Student: The target is a bacterial DUF433 domain-containing protein: MATTKIRKTPGICNGAACIGRTQIPVWEVIALQSQGCSDVNLLSDYPQLTRDDLKAARTYYAQHPEEIDAAITAENSEI

The starting design is an 83-residue minibinder: GPATPEEIDRFYERFPEIRARIRGRAPASDAELRAVAAELIEILRRKEAKRGGPYPPSFQLLIARNLIPPLVAELRARRRAAQ

Computed backbone of the complex, before any changes:
Amino acid sequence: MATTKIRKTPGICNGAACIGRTQIPVWEVIALQSQGCSDVNLLSDYPQLTRDDLKAARTYYAQHPEEIDAAITAENSEI
Amino acid sequence: GPATPEEIDRFYERFPEIRARIRGRAPASDAELRAVAAELIEILRRKEAKRGGPYPPSFQLLIARNLIPPLVAELRARRRAAQ
Repeated sequence: MATTKIRKTPGICNGAACIGRTQIPVWEVIALQSQGCSDVNLLSDYPQLTRDDLKAARTYYAQHPEEIDAAITAENSEI
Repeated sequence: GPATPEEIDRFYERFPEIRARIRGRAPASDAELRAVAAELIEILRRKEAKRGGPYPPSFQLLIARNLIPPLVAELRARRRAAQ
């Protein structure tokens, strides 16, 4: 089984850390989790993700909290 | 163009929590609820265009919830200015 990798690729998600080969940024998942979205609800809305992907996103956030918090704040200020 | 009354109705049918949150903060008329929904729908359209596609419902709800405080504050400021 392949291990989920968090990838930063120029031109994809504006270079944001994304989950595996998806174009789903870590910050998007973390924003939902921080508001109480359950893993079941997340996987329902993002059917390409697995529970291992969600764990990888949480692990990345634990290691890079300032990066992810800044990304969420930037998104919240954009209208 | 501006959100239609039908789009506003569908928005509150999809996200009844948003109506409840607005009214839980302060009394709000139906016109105020429609004005808030119209702004939320416009903001979502712009964010989805920039993103290159629609957000799933859980993320749309997150965006809408985060914007309630500033949108309600703006509506009240407009009312005070009109007095």

Where do they meet?

Tutor: The complexes are modelled, so every structure and binding outcome is a prediction rather than a measurement. On binder helix 3, K47, K50 and R51 pair with target E75, E78 and E28 respectively, while I43 touches target I79. Binder loop residues Y55 and P56 lead into helix 4, where S58 hydrogen-bonds to target D45, and F59 and L62 cover a helical target patch running from W27 to Q35.

Student: Binder L62 rests against target A31, L32 and Q35. Is L62I tolerated without loss of affinity?

Tutor: No, predicted affinity drops. No reliable bound arrangement emerges, so the new contacts are unknown. Isoleucine branches next to the backbone, which may suit this helical position poorly.

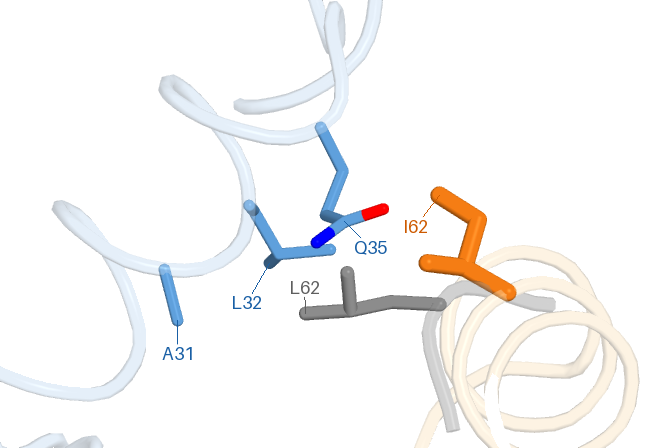
Binder L62I is shown with the old side chain gray, the new one orange, and target A31, L32 and Q35 blue. These views use one predicted model apiece and draw its polar contacts as dashes; a bond that most other predictions lack is treated as absent in the text.

Student: Binder Y55 lies against target E28 and hydrogen-bonds to E75. Characterise the outcome of Y55F.

Tutor: Improved predicted binding, so this becomes the template, the design that further changes build on. F55 keeps the E28 contact without the hydrogen bond, and binder R46 gains one to the backbone of target I79. The ring seems to be the useful part; the hydroxyl may not repay the cost of shedding water.

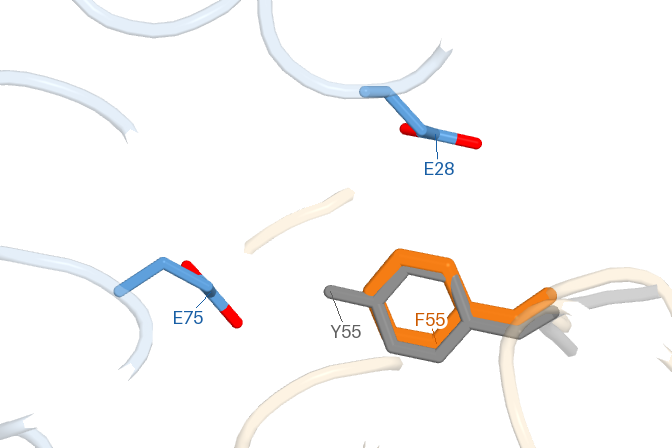
Binder Y55F is shown beside target E28 and E75.

Student: Back at binder L62, against target A31, L32 and Q35, is L62V likely to hurt?

Tutor: Yes, it is predicted to hurt. Valine touches L32 and Q35 but misses A31. Together with isoleucine, it suggests that this spot prefers leucine's reach and more distant branch point.

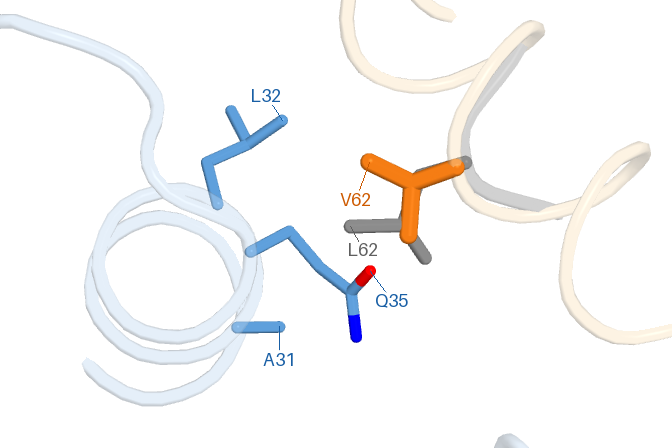
Binder L62V is shown with target A31, L32 and Q35.

Student: Binder K50 forms a salt bridge with target E78. Is K50Q tolerated?

Tutor: No, computed affinity falls, and the binder's placement becomes uncertain. Glutamine is polar but neutral, so the missing charge probably matters.

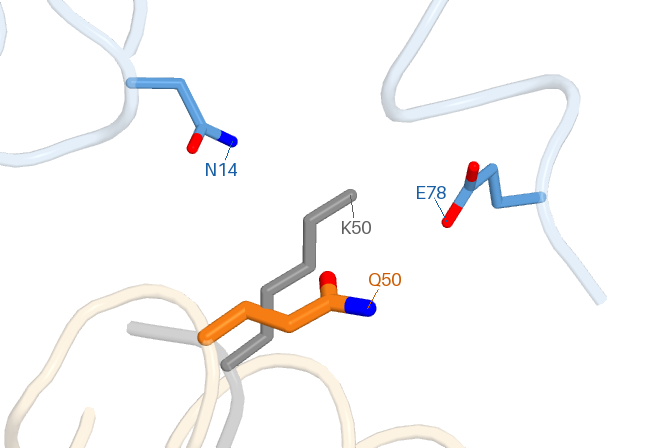
Binder K50Q appears near target N14 and E78.

Student: Binder K50 pairs with target E78, F55 touches E28, and L67 on helix 4 grazes N76 and I79. Characterise K50R/F55D/L67Q.

Tutor: Severely impaired predicted binding, with no dependable picture of the complex. Aspartate in place of the ring could repel target E28, but no single change can be blamed.

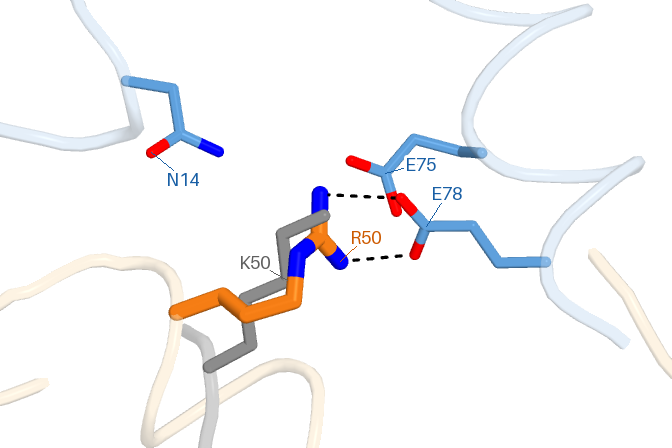
Binder K50R is drawn with target N14, E75 and E78.

Student: Binder V36 on helix 3 has no lasting target contact, P56 sits against target D45 and Y46, and L67 brushes N76 and I79. Would V36L/P56S/L67F hurt?

Tutor: Yes, the predicted loss is large, and the binding mode is unresolved. Serine might loosen the loop, or the bulkier residues might disturb helix packing.

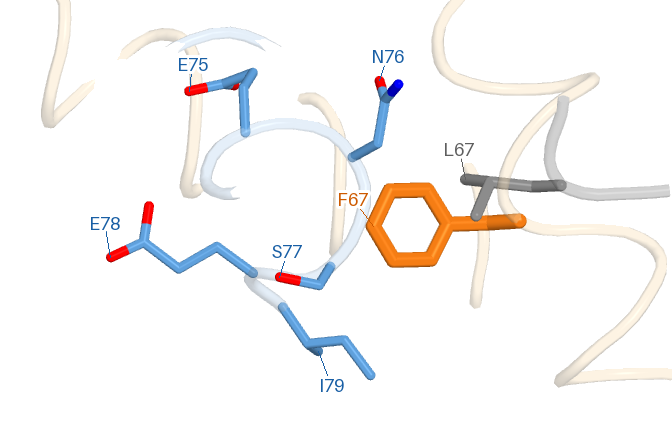
Binder L67F is shown beside target residues E75 through I79.

Student: Binder K47 pairs with target E75 and hydrogen-bonds to the backbones of E75 and E78. R51 pairs with target E28, and P56 touches D45 and Y46. Is K47Y/R51Y/P56Y tolerated?

Tutor: No, predicted affinity falls sharply, leaving no trustworthy contacts to inspect. Lost positive charge, crowding by the rings and a freer loop could all contribute.

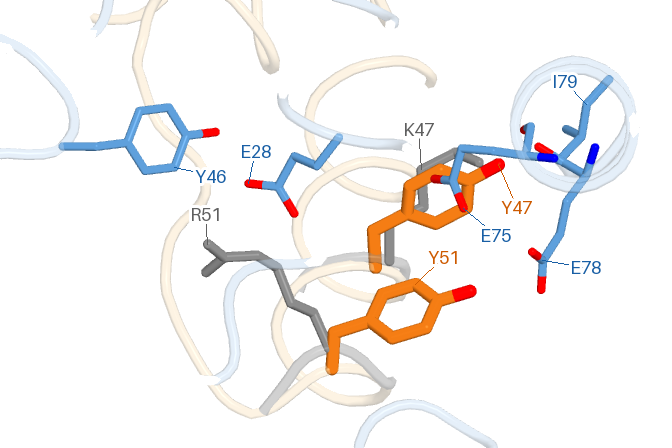
Binder R51Y and K47Y are laid onto the template's pose, near target E28, Y46, E75, E78 and I79.

Student: With binder K47 holding target E75 and E78 that way, characterise K47R alone.

Tutor: Impaired binding in the model. Arginine keeps the backbone hydrogen bonds and leans on E78, while binder P70 gains contact with target I79. The E75 salt bridge disappears, though, suggesting that arginine's broad, flat tip fits less well than lysine's compact one.

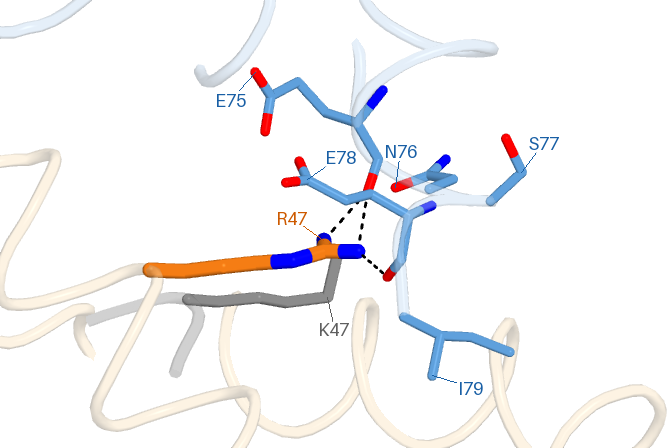
Binder K47R appears alongside target residues E75 through I79.

Student: Binder F59 nestles against target W27, E28 and L32. Is F59M likely to hurt?

Tutor: No, it is predicted to help, and the template now carries Y55F/F59M. Methionine keeps the same neighbours. Along helix 4, R65 gains a hydrogen bond to target Q35, N66 meets target N76, and L67 meets target S77. The R46 bond to target I79 and the S58 backbone bond to target D45 are lost. A flexible hydrophobic side chain may let the helix settle better than a rigid ring does.

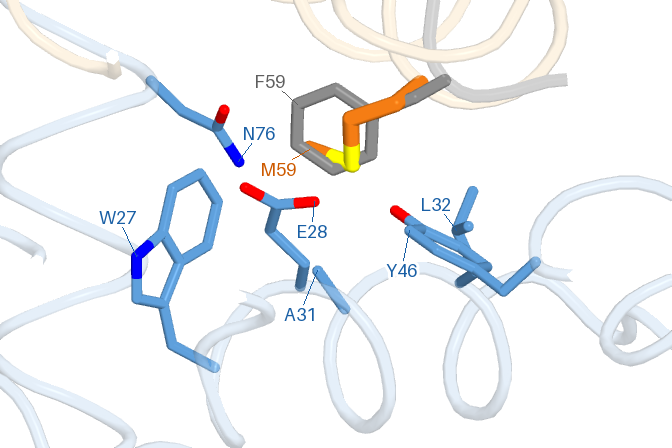
Binder F59M is shown among target W27, E28, A31, L32, Y46 and N76.

Student: Binder P56 rests on target D45 and Y46. Is P56N tolerated?

Tutor: No, modelled affinity declines, although asparagine keeps both neighbours and adds a hydrogen bond to Y46. The contacts don't explain this; proline's stiffness may hold the loop ready to bind.

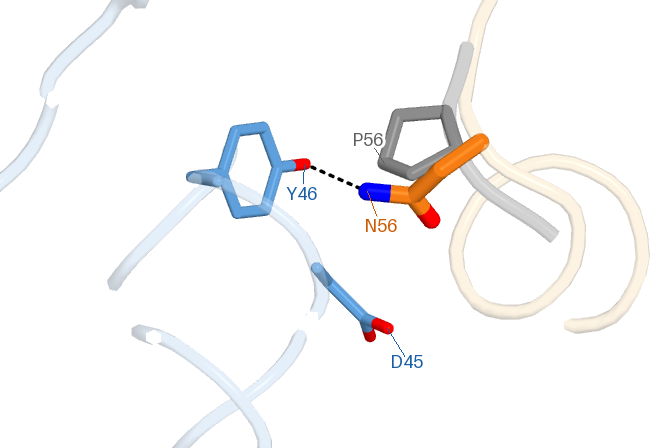
Binder P56N is drawn with target D45 and Y46.

Student: Binder R51 makes a salt bridge to target E28. Characterise R51H.

Tutor: Weaker predicted binding. Histidine touches target P25 and E28 and hydrogen-bonds to E28. Binder K47 also settles against target E75, while L67 leaves S77. A mostly neutral histidine apparently cannot replace the charge pair.

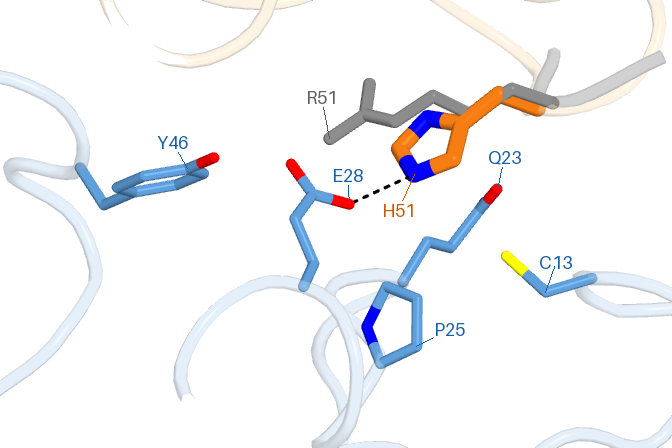
Binder R51H appears among target C13, Q23, P25, E28 and Y46.

Student: In this template, binder K47 engages both the backbones and the acidic side chains of target E75 and E78. Would K47E hurt?

Tutor: Yes, predicted binding is far weaker, and no credible complex forms. Placing a negative charge beside those glutamates likely turns attraction into repulsion.

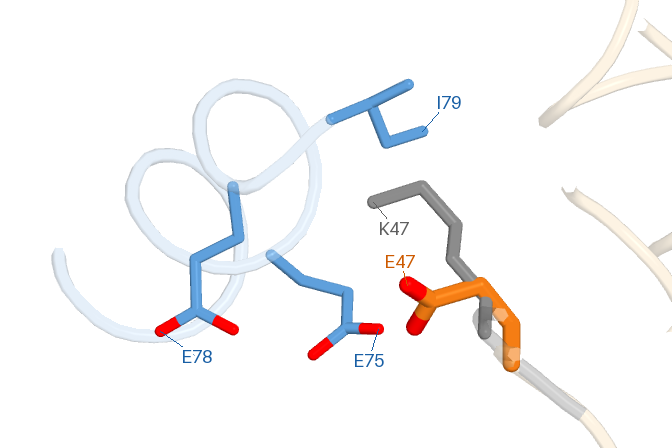
Binder K47E is shown near target E75, E78 and I79.

Student: Binder A35 on helix 3 and P57 on helix 4 lack persistent target contacts, while E74 on helix 4 just grazes target I79. Is A35R/P57R/E74R tolerated?

Tutor: Yes, and predicted affinity even improves, so all three join the template. R35 and R57 make no stable contact, and R74 still only grazes I79. Binder R46 regains its bond to the I79 backbone, while L67 loses target S77. Direct contacts explain little here. Added positive charge may attract this acidic site from a distance, but the credit belongs to the group.

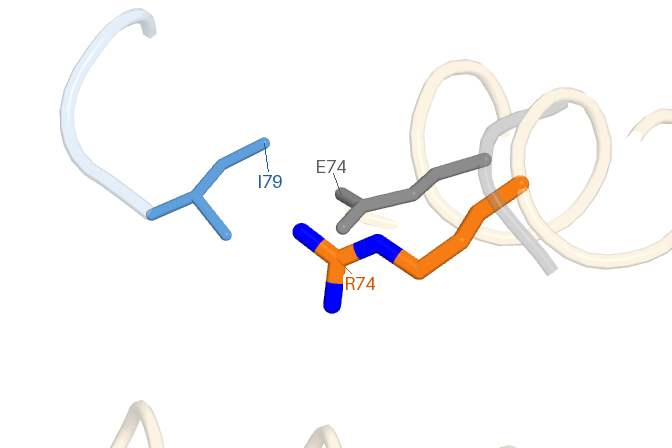
Binder E74R is drawn beside target I79.

Student: Binder R46 on helix 3 bonds to target I79's backbone, K47 holds E75 and E78, and L67 now skims E78 and I79. Characterise R46K/K47R/L67Y.

Tutor: Greatly impaired predicted binding. K46 lets go of the target. R47 keeps its bonds to E75 but merely rests against E78. Y67 lies on E78 and I79 and hydrogen-bonds to the E78 backbone, while binder I43 and P70 both lose I79. The changes together seem to unseat the target's tail.

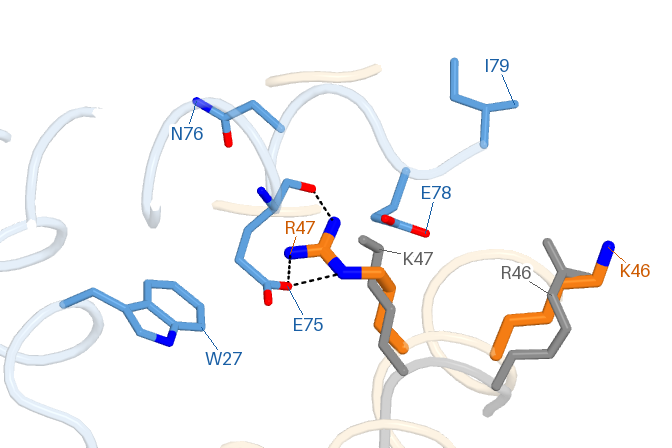
Binder K47R and R46K appear with target W27, E75, N76, E78 and I79.

Student: Binder A3 sits in a loop without regular target contact. Is A3P likely to hurt?

Tutor: No, the predicted interaction stays about the same, and the template keeps A3. Proline doesn't engage the target either, which probably explains the indifference.

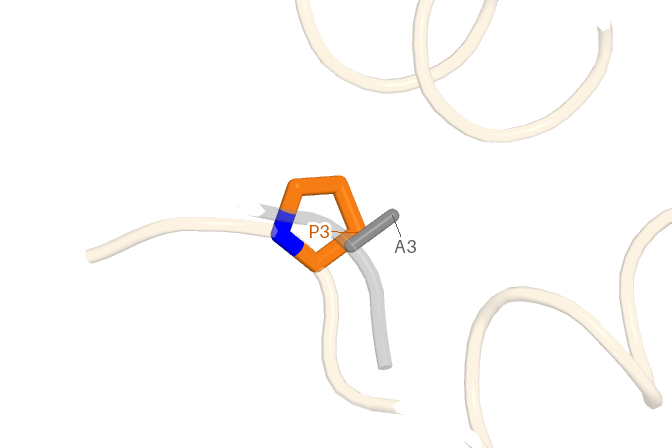
Binder A3P is shown with no target residue close enough to draw.

Student: Binder R46 bonds to target I79's backbone, F55 lies on E28, and P70 on helix 4 touches I79. Is R46V/F55L/P70V tolerated?

Tutor: No, computed affinity drops steeply. V46 loses the target and L55 scarcely reaches E28, though V70 still touches I79. Binder S58 regains its backbone bond to target D45, and L67 presses on I79. These gains seemingly cannot offset the lost bond and ring, though the individual effects remain unseparated.

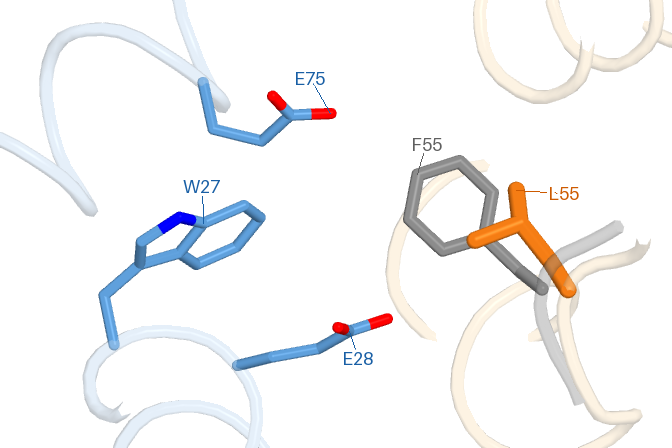
Binder F55L is shown near target W27, E28 and E75.

Student: Which design is best overall?

Tutor: The one carrying A35R/Y55F/P57R/F59M/E74R. It is predicted to bind far better than the start, with a confidently modelled interface. Its sequence is: GPATPEEIDRFYERFPEIRARIRGRAPASDAELRRVAAELIEILRRKEAKRGGPFPRSMQLLIARNLIPPLVARLRARRRAAQ

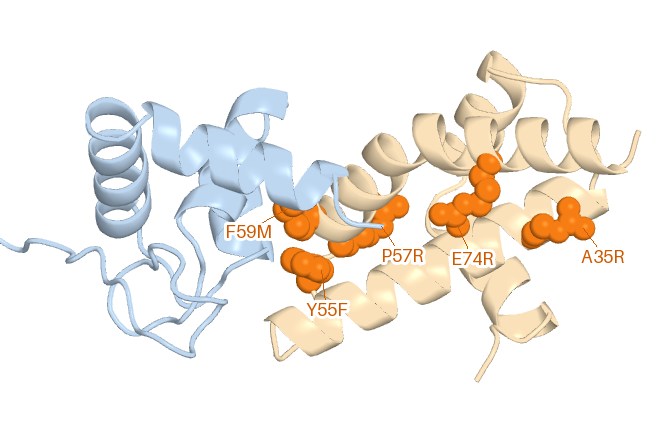
The final complex shows the target in pale blue and the binder in pale orange, with side chains that differ from the start as orange spheres.

Student: What does this target want from a binder?

Tutor: The predictions favor well-placed positive charge: lysine at binder 47 for target E75 and E78, K50 for E78, and R51 for E28, with possible help from outlying arginines. They also favor particular nonpolar shapes: phenylalanine at 55 against target E28, proline at 56 against D45 and Y46, methionine at 59 against W27, E28 and L32, and leucine at 62 reaching A31.

Around these, binder I43, R46 and P70 hold target I79, while S58, R65 and N66 hydrogen-bond to target D45, Q35 and N76, though none is changed alone. The predictions disfavor neutralising or reversing the charges that face the glutamates, arginine at 47, branching near the backbone at 62, and trading the loop's proline for an extra hydrogen bond.